# Substitutions in a minibinder against a Halomonas thioredoxin family protein

The target was a thioredoxin family protein from Halomonas.

Target sequence: MIELSIYTTLGCHLCAQLEALVATLANQEVRLHHIEISDDDALVEQYGTRIPVLVDANGVELDRGFDVARLSHWLNERGWLDEAALAALTTPPEHAPPVGAHQRNGRRFLG

Starting binder sequence: SILYYVMIPIRNTRTGERELIVLEGVSRREVERIVRRLMRKYGARIEEQKEDPETSFLFWKLRSKDGYVVIIFSRNPEKTAGNQ

This is the structural model for those sequences.
């Protein structure tokens, strides 16, 4: 379980993109805690021009834009990077998906 | 020209009233016009204004005498999406 915090405000669509990207690139389940800064003058002072800011449990921050390269590096420094997922994001498929599953009686959650 | 994604949380600290305005595809001039309109609507003055030129982030904090706090967070999503 990866525990992360994101300092932000409601309505941040970039935060949804960041959350999806982290979930894709992480090698384990991620719990992302959203911290609303607009209600707290100290948080607005500290983060107001920097949101969204991603913070790990040790207080190490990632801010100032999130791309695949920056985020994968940050995850990798923590041992959290799924390198196969990174490769899949950076290498588009060249052909049709593999032949469908043959487990007619077996079920898997679509995911 | 740069187009902004804008988030405007509004609260009244006396009544607990809350509102959120979200806009996208607005120019800097339009953001500034929105700031002035909100100042008139709530009788608010600028308490703080900041920019980050590296990320094209624009920020205003407005406060009124009757307890409104209006914060304008404006970002260029292309700059903050890791545009190389």
């Amino acid at each position: 379980m990866i525990e992360l915090s994101i300092y932000t405000t409601l309505g941040c669509h970039l935060c949804a993109q960041l959350e999806a990207l982290v979930a894709t690139l992480a090698n384990q389940e991620v719990r992302l805690h959203h911290i609303e800064i607009s209600d707290d003058d100290a948080l607005v002072e500290q983060y107001g021009t920097r949101i969204p800011v991603l913070v790990d449990a040790n207080g190490v921050e990632l801010d100032r834009g999130f791309d695949v390269a920056r985020l994968s590096h940050w995850l990798n420094e923590r041992g959290w990077l799924d390198e196969a997922a990174l490769a899949a994001l950076t290498t588009p498929p060249e052909h049709a998906p593999p032949v469908g599953a043959h487990q007619r009686n077996g079920r898997r959650f679509l995911g | 020209s740069i187009l902004y994604y804008v988030m405007i949380p509004i609260r009244n600290t006396r009544t607990g009233e809350r509102e959120l305005i979200v806009l996208e595809g607005v120019s800097r001039r339009e953001v500034e016009r929105i700031v002035r309109r909100l100042m008139r609507k709530y009788g608010a003055r600028i308490e703080e204004q900041k920019e980050d030129p590296e990320t094209s982030f624009l920020f205003w904090k407005l406060r009124s005498k009757d307890g409104y706090v209006v914060i304008i967070f404006s970002r260029n999503p292309e700059k903050t999406a890791g545009n190389q």

All structures and outcomes here were predicted by computer, and none was measured in the lab.

## The binder's sheet and the target surface around L14 and T49

Round 1 tried E48->L in the binder's third strand and gave a predicted loss against the starting design. The glutamate had no steady contact with the target, and the leucine variant could not be placed on the target with confidence. The contacts did not explain the result, and E48 stayed.

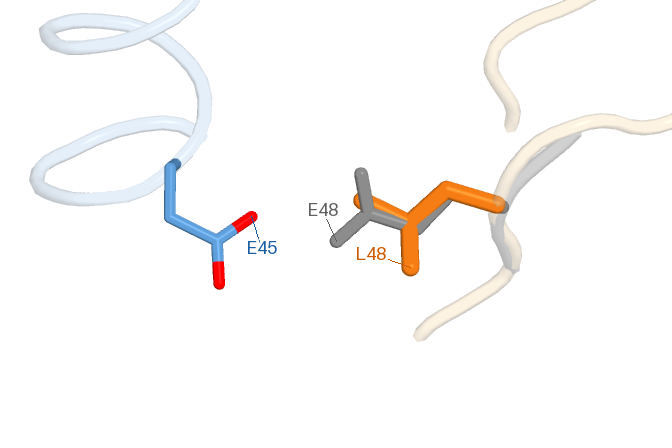
E48->L near target E45, with the variant laid onto the earlier design's pose and, as in all close-ups, the old side chain gray, the new one orange and target residues blue. Each close-up shows one of several predicted models, with close polar atoms joined by dashes; a bond that most other predictions lack is treated as absent in the text.

In round 2, R75->L in the fifth strand brought a large predicted gain. The arginine had rested against target L14 and hydrogen-bonded to the backbone of target I51. Leucine gave up that bond but kept the contact with L14, while binder T80 gained packing against target P52. These target residues are all nonpolar, so the patch probably suited a compact hydrocarbon side chain better than a long, charged one that is costly to pull out of water. L75 was carried forward.

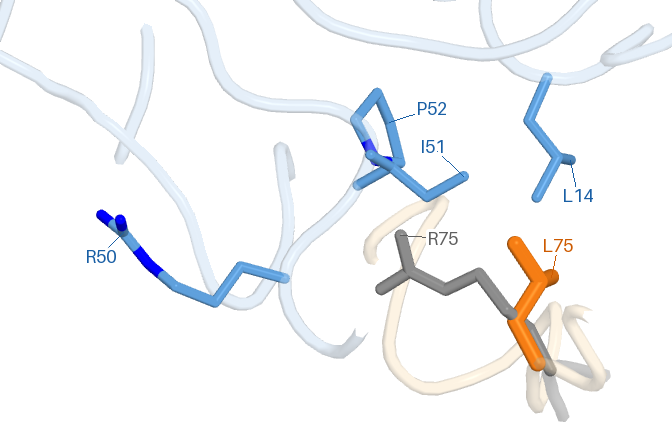
R75->L beside target L14, R50, I51 and P52.

Round 3 put T80->H into the second helix and left the prediction essentially unchanged. Threonine had packed against target L14 and P52, with its backbone hydrogen-bonded to that of target F66. Histidine retained only the L14 contact. Either the lost contacts mattered little in this design or the larger ring made up for them. The best design so far kept T80.

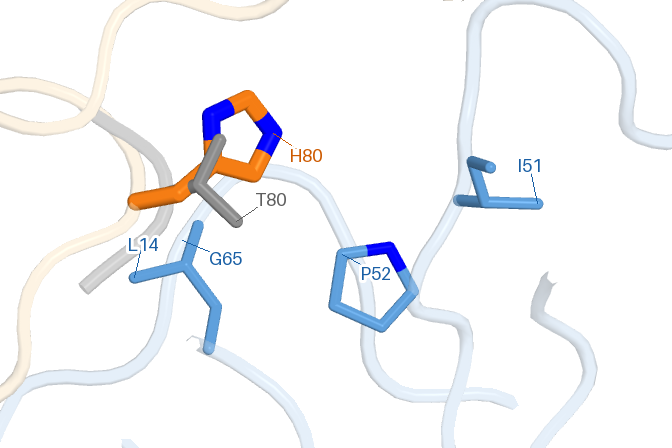
T80->H with target L14, I51, P52 and G65.

F57->N, in the fourth strand, produced neither a predicted gain nor a loss in round 4. The phenylalanine had lain across target G48, T49 and I51, whereas asparagine touched T49 and hydrogen-bonded to its backbone. Elsewhere, binder K50 gained a hydrogen bond to the backbone of target E45, and binder Y5 lost one to target H13. These changes may have roughly cancelled, and the substitution was not adopted.

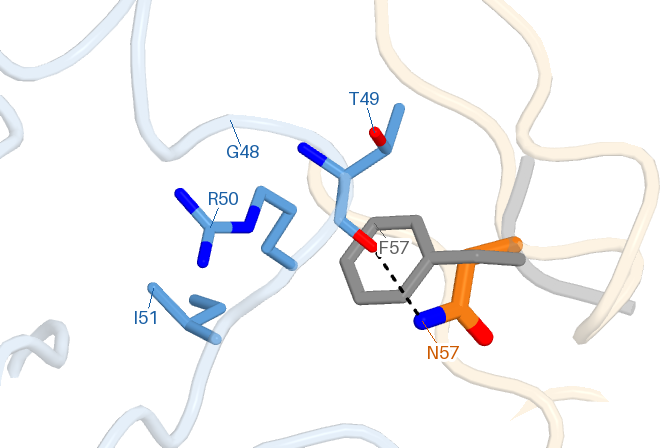
F57->N next to target G48, T49, R50 and I51.

Round 5 made Y5->E in the first strand, for a predicted gain. Tyrosine had packed against target H13 and hydrogen-bonded to its side chain, as well as to the backbone of target G11 and H13. Glutamate kept the H13 packing and backbone bond and also reached target L14. These residues begin a helix, where exposed backbone NH groups tend to welcome a negative charge, which may explain the gain.

The interface also changed farther away. Binder K50 bonded to the backbone of target E45, and the binder's tail settled on target F66, through packing from A81 and a backbone hydrogen bond from G82. E5 joined L75 in the best design so far.

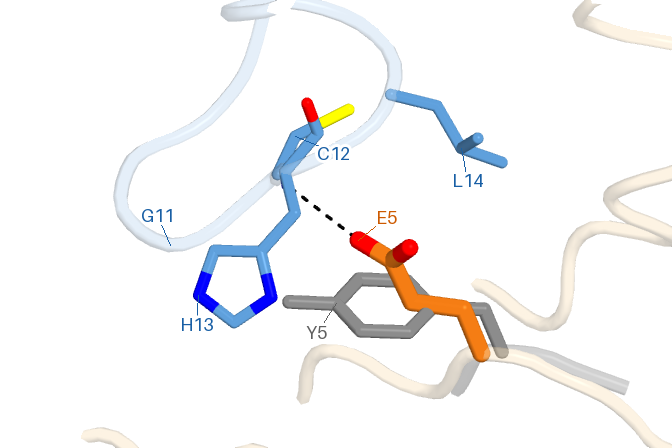
Y5->E beside target G11, C12, H13 and L14.

Round 6 applied E48->L to this updated design, and a large predicted loss followed. As before, the glutamate had no lasting partner on the target, and the variant had no reliable bound arrangement. E48 may have supported the binder's own structure, though the interface contacts offered no explanation. A residue without a target contact was evidently not always free to change, and the glutamate was retained.

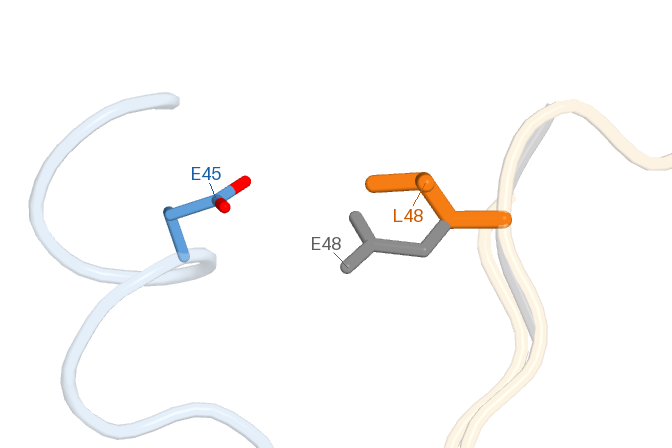
E48->L near target E45, with the variant superimposed on the earlier design's pose.

With F73->G in the fifth strand, round 7 gave a large predicted loss. The phenylalanine had contacted target T9, I37, G48 and I51, bridging segments that lie far apart in the target's sequence. The variant was modelled in a different pose, with glycine only grazing target A20. Removing the ring probably emptied a central part of the interface, and glycine's flexibility may also have weakened the strand. F73 was kept.

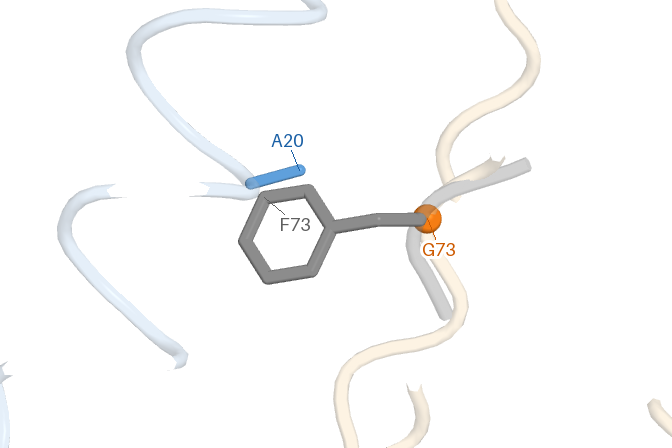
F73->G near target A20, with the old binder laid onto the new pose.

## The binder's tail at target F66, and the charges at target D41

Round 8 tested K79->R in the second helix, which came out as a predicted loss. Lysine had only brushed target R64 and G65, and arginine made no consistent contact. The clearer change was further along the chain, where binder A81 and Q84 both stopped packing against target F66. Although the charge was conserved, the bulkier end of arginine may have shifted the tail. The lysine remained.

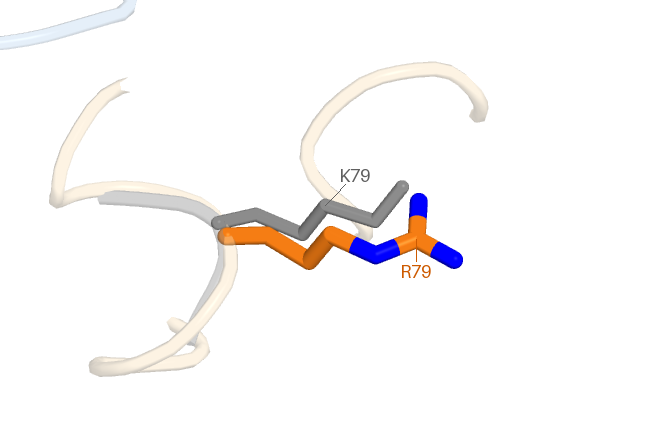
K79->R, with no target residue close enough to be drawn.

A predicted loss also followed G82->M, made in the tail loop in round 9. Glycine had formed a backbone-to-backbone hydrogen bond with target F66, while methionine merely skimmed target F66 and D67. Binder T80 lost its own backbone bond to F66, and binder A81 and Q84 lost their packing there. Glycine can adopt backbone angles that are strained for other residues, and the tail plausibly needed that freedom to lie against the target. G82 stayed.

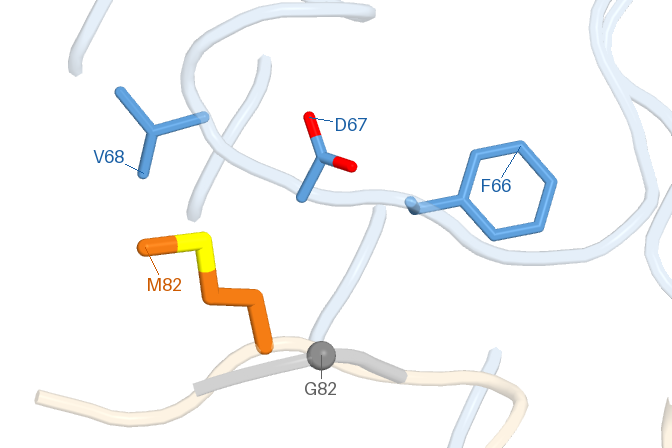
G82->M with target F66, D67 and V68.

In round 10, R63->W in the fourth strand led to a large predicted loss. Arginine had formed a salt bridge with target D41, an acidic residue also engaged by binder K61. The tryptophan variant had no trustworthy pose, so its contacts could not be read. A bulky, neutral ring cannot replace a charge pair and was probably a poor match for this acidic surface. The substitution was dropped.

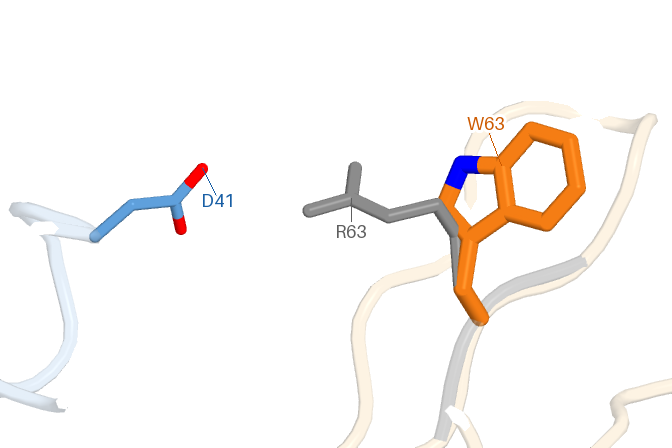
R63->W near target D41, with the variant laid onto the earlier design's pose.

Round 11 returned to the second helix with T80->E, and the predicted loss was large. Glutamate preserved threonine's packing against target L14 and its backbone bond with target F66, but no longer touched target P52. Binder E5 exchanged its packing against L14 for a hydrogen bond to that residue's backbone, and binder Q84 came away from F66. A charged group likely fitted badly among these nonpolar residues, and it was not carried forward.

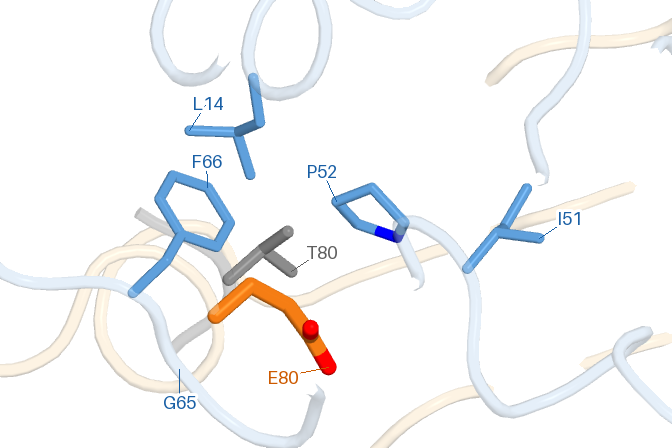
T80->E among target L14, I51, P52, G65 and F66.

T80->S, in round 12, likewise caused a large predicted loss. Serine still touched target L14 but lost both the packing against target P52 and the backbone bond with target F66. Binder G82 and Q84 also let go of F66, and binder E5 no longer packed against L14. Serine lacks only threonine's methyl group, so that small branch may have helped seat the tail.

Histidine had lost the same direct contacts without penalty in round 3, but that was before E5 arrived and binder A81 and G82 engaged F66. The fit at position 80 may have become more important afterwards, or histidine may have supplied bulk that serine could not. T80 was retained.

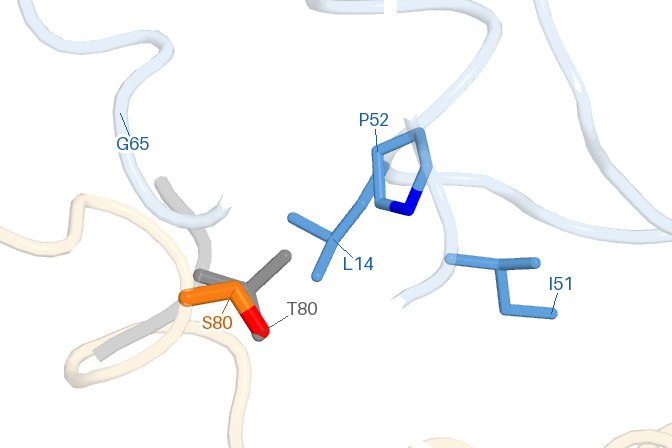
T80->S with target L14, I51, P52 and G65.

## The binder's strands over target T49 and L10 to H13

Round 13 revisited F57->N in the fourth strand and yielded a predicted gain. As in round 4, the ring's packing across target G48, T49 and I51 gave way to contact with T49 and a hydrogen bond to its backbone. This time binder E5 added a bond to the backbone of target L14, binder R11 formed a salt bridge with target D39, and binder F73 reached target S38. Packing was lost between binder M7 and target G11, and between binder K50 and target T49.

A small amide suits an exposed stretch of backbone, and it may have let the sheet settle differently. The designs edited in rounds 4 and 13 differed only at binder position 5, so the benefit of asparagine appeared to depend on having glutamate there. The best design so far now carried E5, N57 and L75.

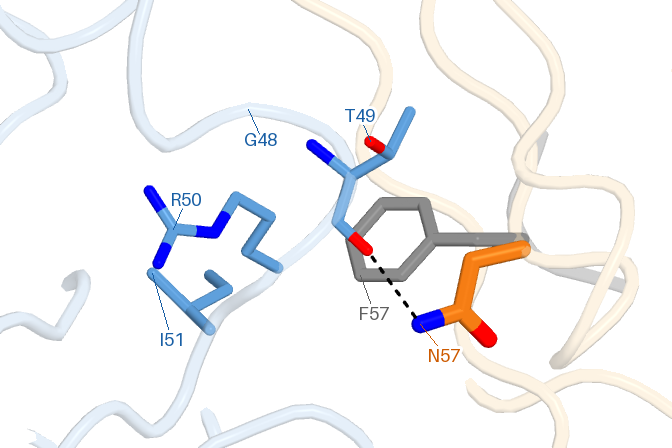
F57->N beside target G48, T49, R50 and I51.

The prediction held about level in round 14 with L20->P in the second strand. Proline packed against target L10, as leucine had. Nearby, binder R11 moved its salt bridge from target D39 to D41, and binder R18 lost its bridge to D39. Binder E17 and E47 also came close to the like charges of target D39 and D41, respectively. Proline usually disturbs a strand, and the contacts did not explain why these changes were tolerated. L20 was left in place.

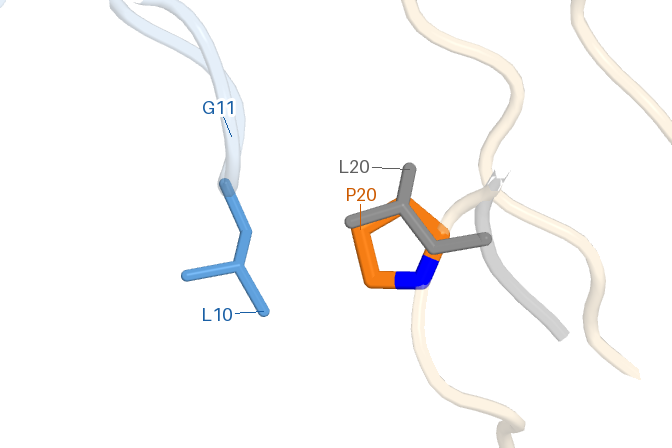
L20->P next to target L10 and G11.

Round 15 introduced E24->D, also in the second strand, with no appreciable predicted change. Glutamate had made only glancing contact with target H13, and the shorter aspartate had no steady partner, consistent with a position at the rim of the interface. The salt bridge between binder D52 and target R64 also disappeared without evident cost. The design kept E24.

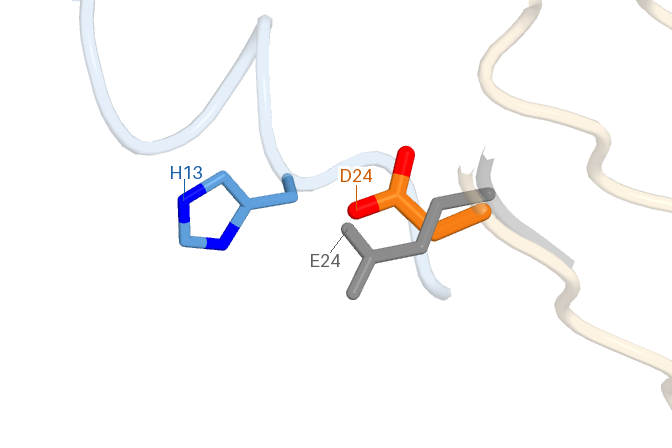
E24->D near target H13.

## The target helix at H13 and L14

A81->Y, in the binder's second helix, resulted in a predicted loss in round 16. Alanine had touched only target F66. Tyrosine packed against target L14, Q17, L18 and F66 and hydrogen-bonded to the backbone of L14 and L18, but binder G82 lost its backbone bond with F66. Making room for the ring may have displaced the tail at a cost that the wider contact did not repay. A81 stayed.

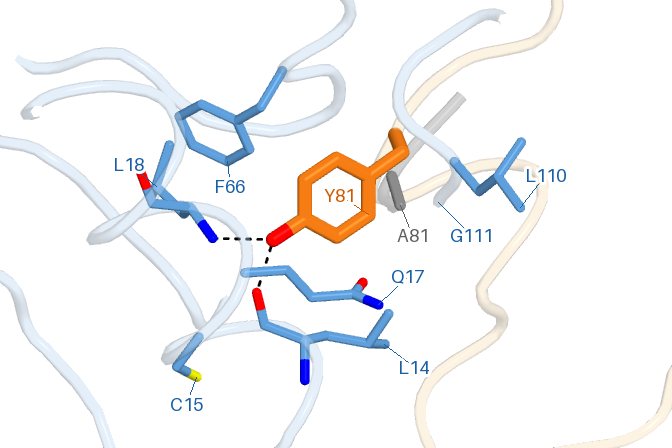
A81->Y with target residues including L14, Q17, L18 and F66.

Round 17 tried E5->F in the first strand and incurred a large predicted loss. Glutamate had packed against target H13 and L14 and hydrogen-bonded to the backbone of both. Phenylalanine spread over target G11, C12, H13 and L14 but made no hydrogen bonds. Binder M7 regained contact with G11, while binder A81 lost contact with target F66.

Glutamate had now outranked both tyrosine, which could hydrogen-bond but was neutral, and phenylalanine, which offered only packing. This supported the inference that the start of the target helix preferred a charged hydrogen-bond acceptor, and E5 was kept.

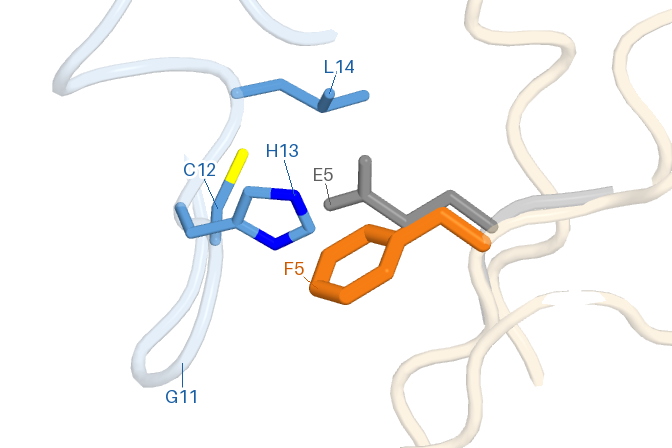
E5->F beside target G11, C12, H13 and L14.

## The charged sites at target D39 and R64

In round 18, R11->K in the first strand made little difference to the prediction. Arginine had hydrogen-bonded to the backbone of target S38 and formed a salt bridge with target D39, whereas lysine scarcely reached D39. Keeping a positive charge near this acidic loop may have been enough, or the contacts may simply have contributed little. R11 remained.

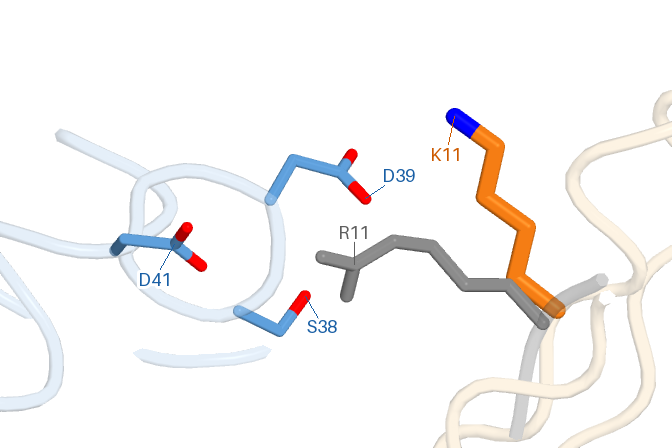
R11->K with target S38, D39 and D41.

Round 19 placed D52->Y in the third strand, with a large predicted loss as the result. Aspartate's salt bridge with target R64 was replaced by tyrosine packing against target T49 and R64. Binder N57 also lost its packing against T49, and binder R63 lost its salt bridge with target D41. Since the D52 bridge had vanished harmlessly in round 15, its absence alone was an unlikely explanation. More probably, the bulky ring disturbed how the sheet sat on the target. The substitution was set aside.

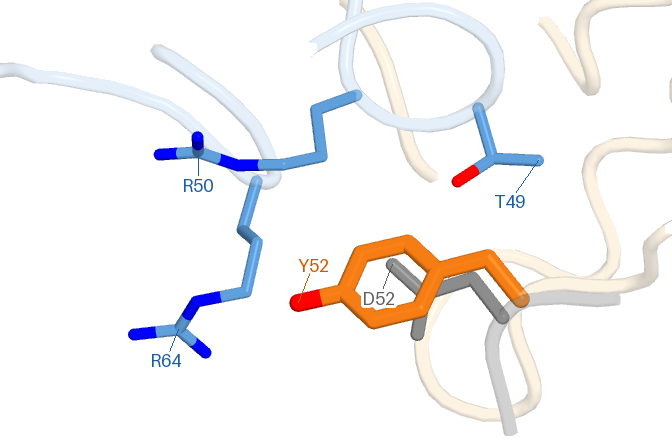
D52->Y near target T49, R50 and R64.

## The interface as a whole

The best design overall came from round 13 and combined Y5->E + F57->N + R75->L, for a large predicted gain over the start and a confidently modelled interface.

Final binder sequence: SILYEVMIPIRNTRTGERELIVLEGVSRREVERIVRRLMRKYGARIEEQKEDPETSNLFWKLRSKDGYVVIIFSLNPEKTAGNQ

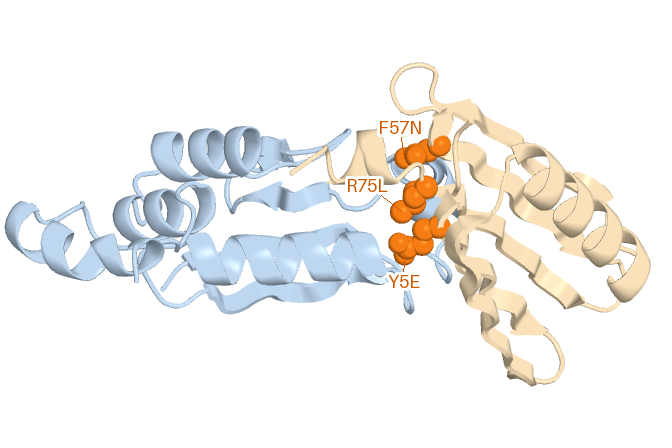
The whole final complex, with the target pale blue, the binder pale orange and the side chains that differ from the start shown as orange spheres.

Against this target, the predictions favored a sheet with a nonpolar center. Binder F73 supplied a large ring spanning target T9, I37, S38, G48 and I51, and leucine was preferred to arginine at binder position 75, against target L14 and I51. Binder M7, P9, F59 and I71 added packing, though they were never varied.

Where the target exposed its backbone, the predictions favored polar side chains over aromatic ones: glutamate at binder position 5 for target H13 and L14 and, once that was present, asparagine at position 57 for target T49. They also favored keeping complementary charges, with binder R63 facing target D41 and binder D52 facing target R64. In the binder's tail, the small residues T80, A81 and G82 appeared to hold the chain close to target F66.

Binder positions 11, 20 and 24 tolerated the substitutions tried without benefiting from them. The changes to avoid, according to the predictions, were removing the ring at position 73, putting aromatic bulk at 5, 52, 63 or 81, and unsettling the tail with arginine at 79, glutamate or serine at 80, or methionine at 82. Leucine at position 48 was also disfavored, even though the glutamate it replaced had no steady contact with the target.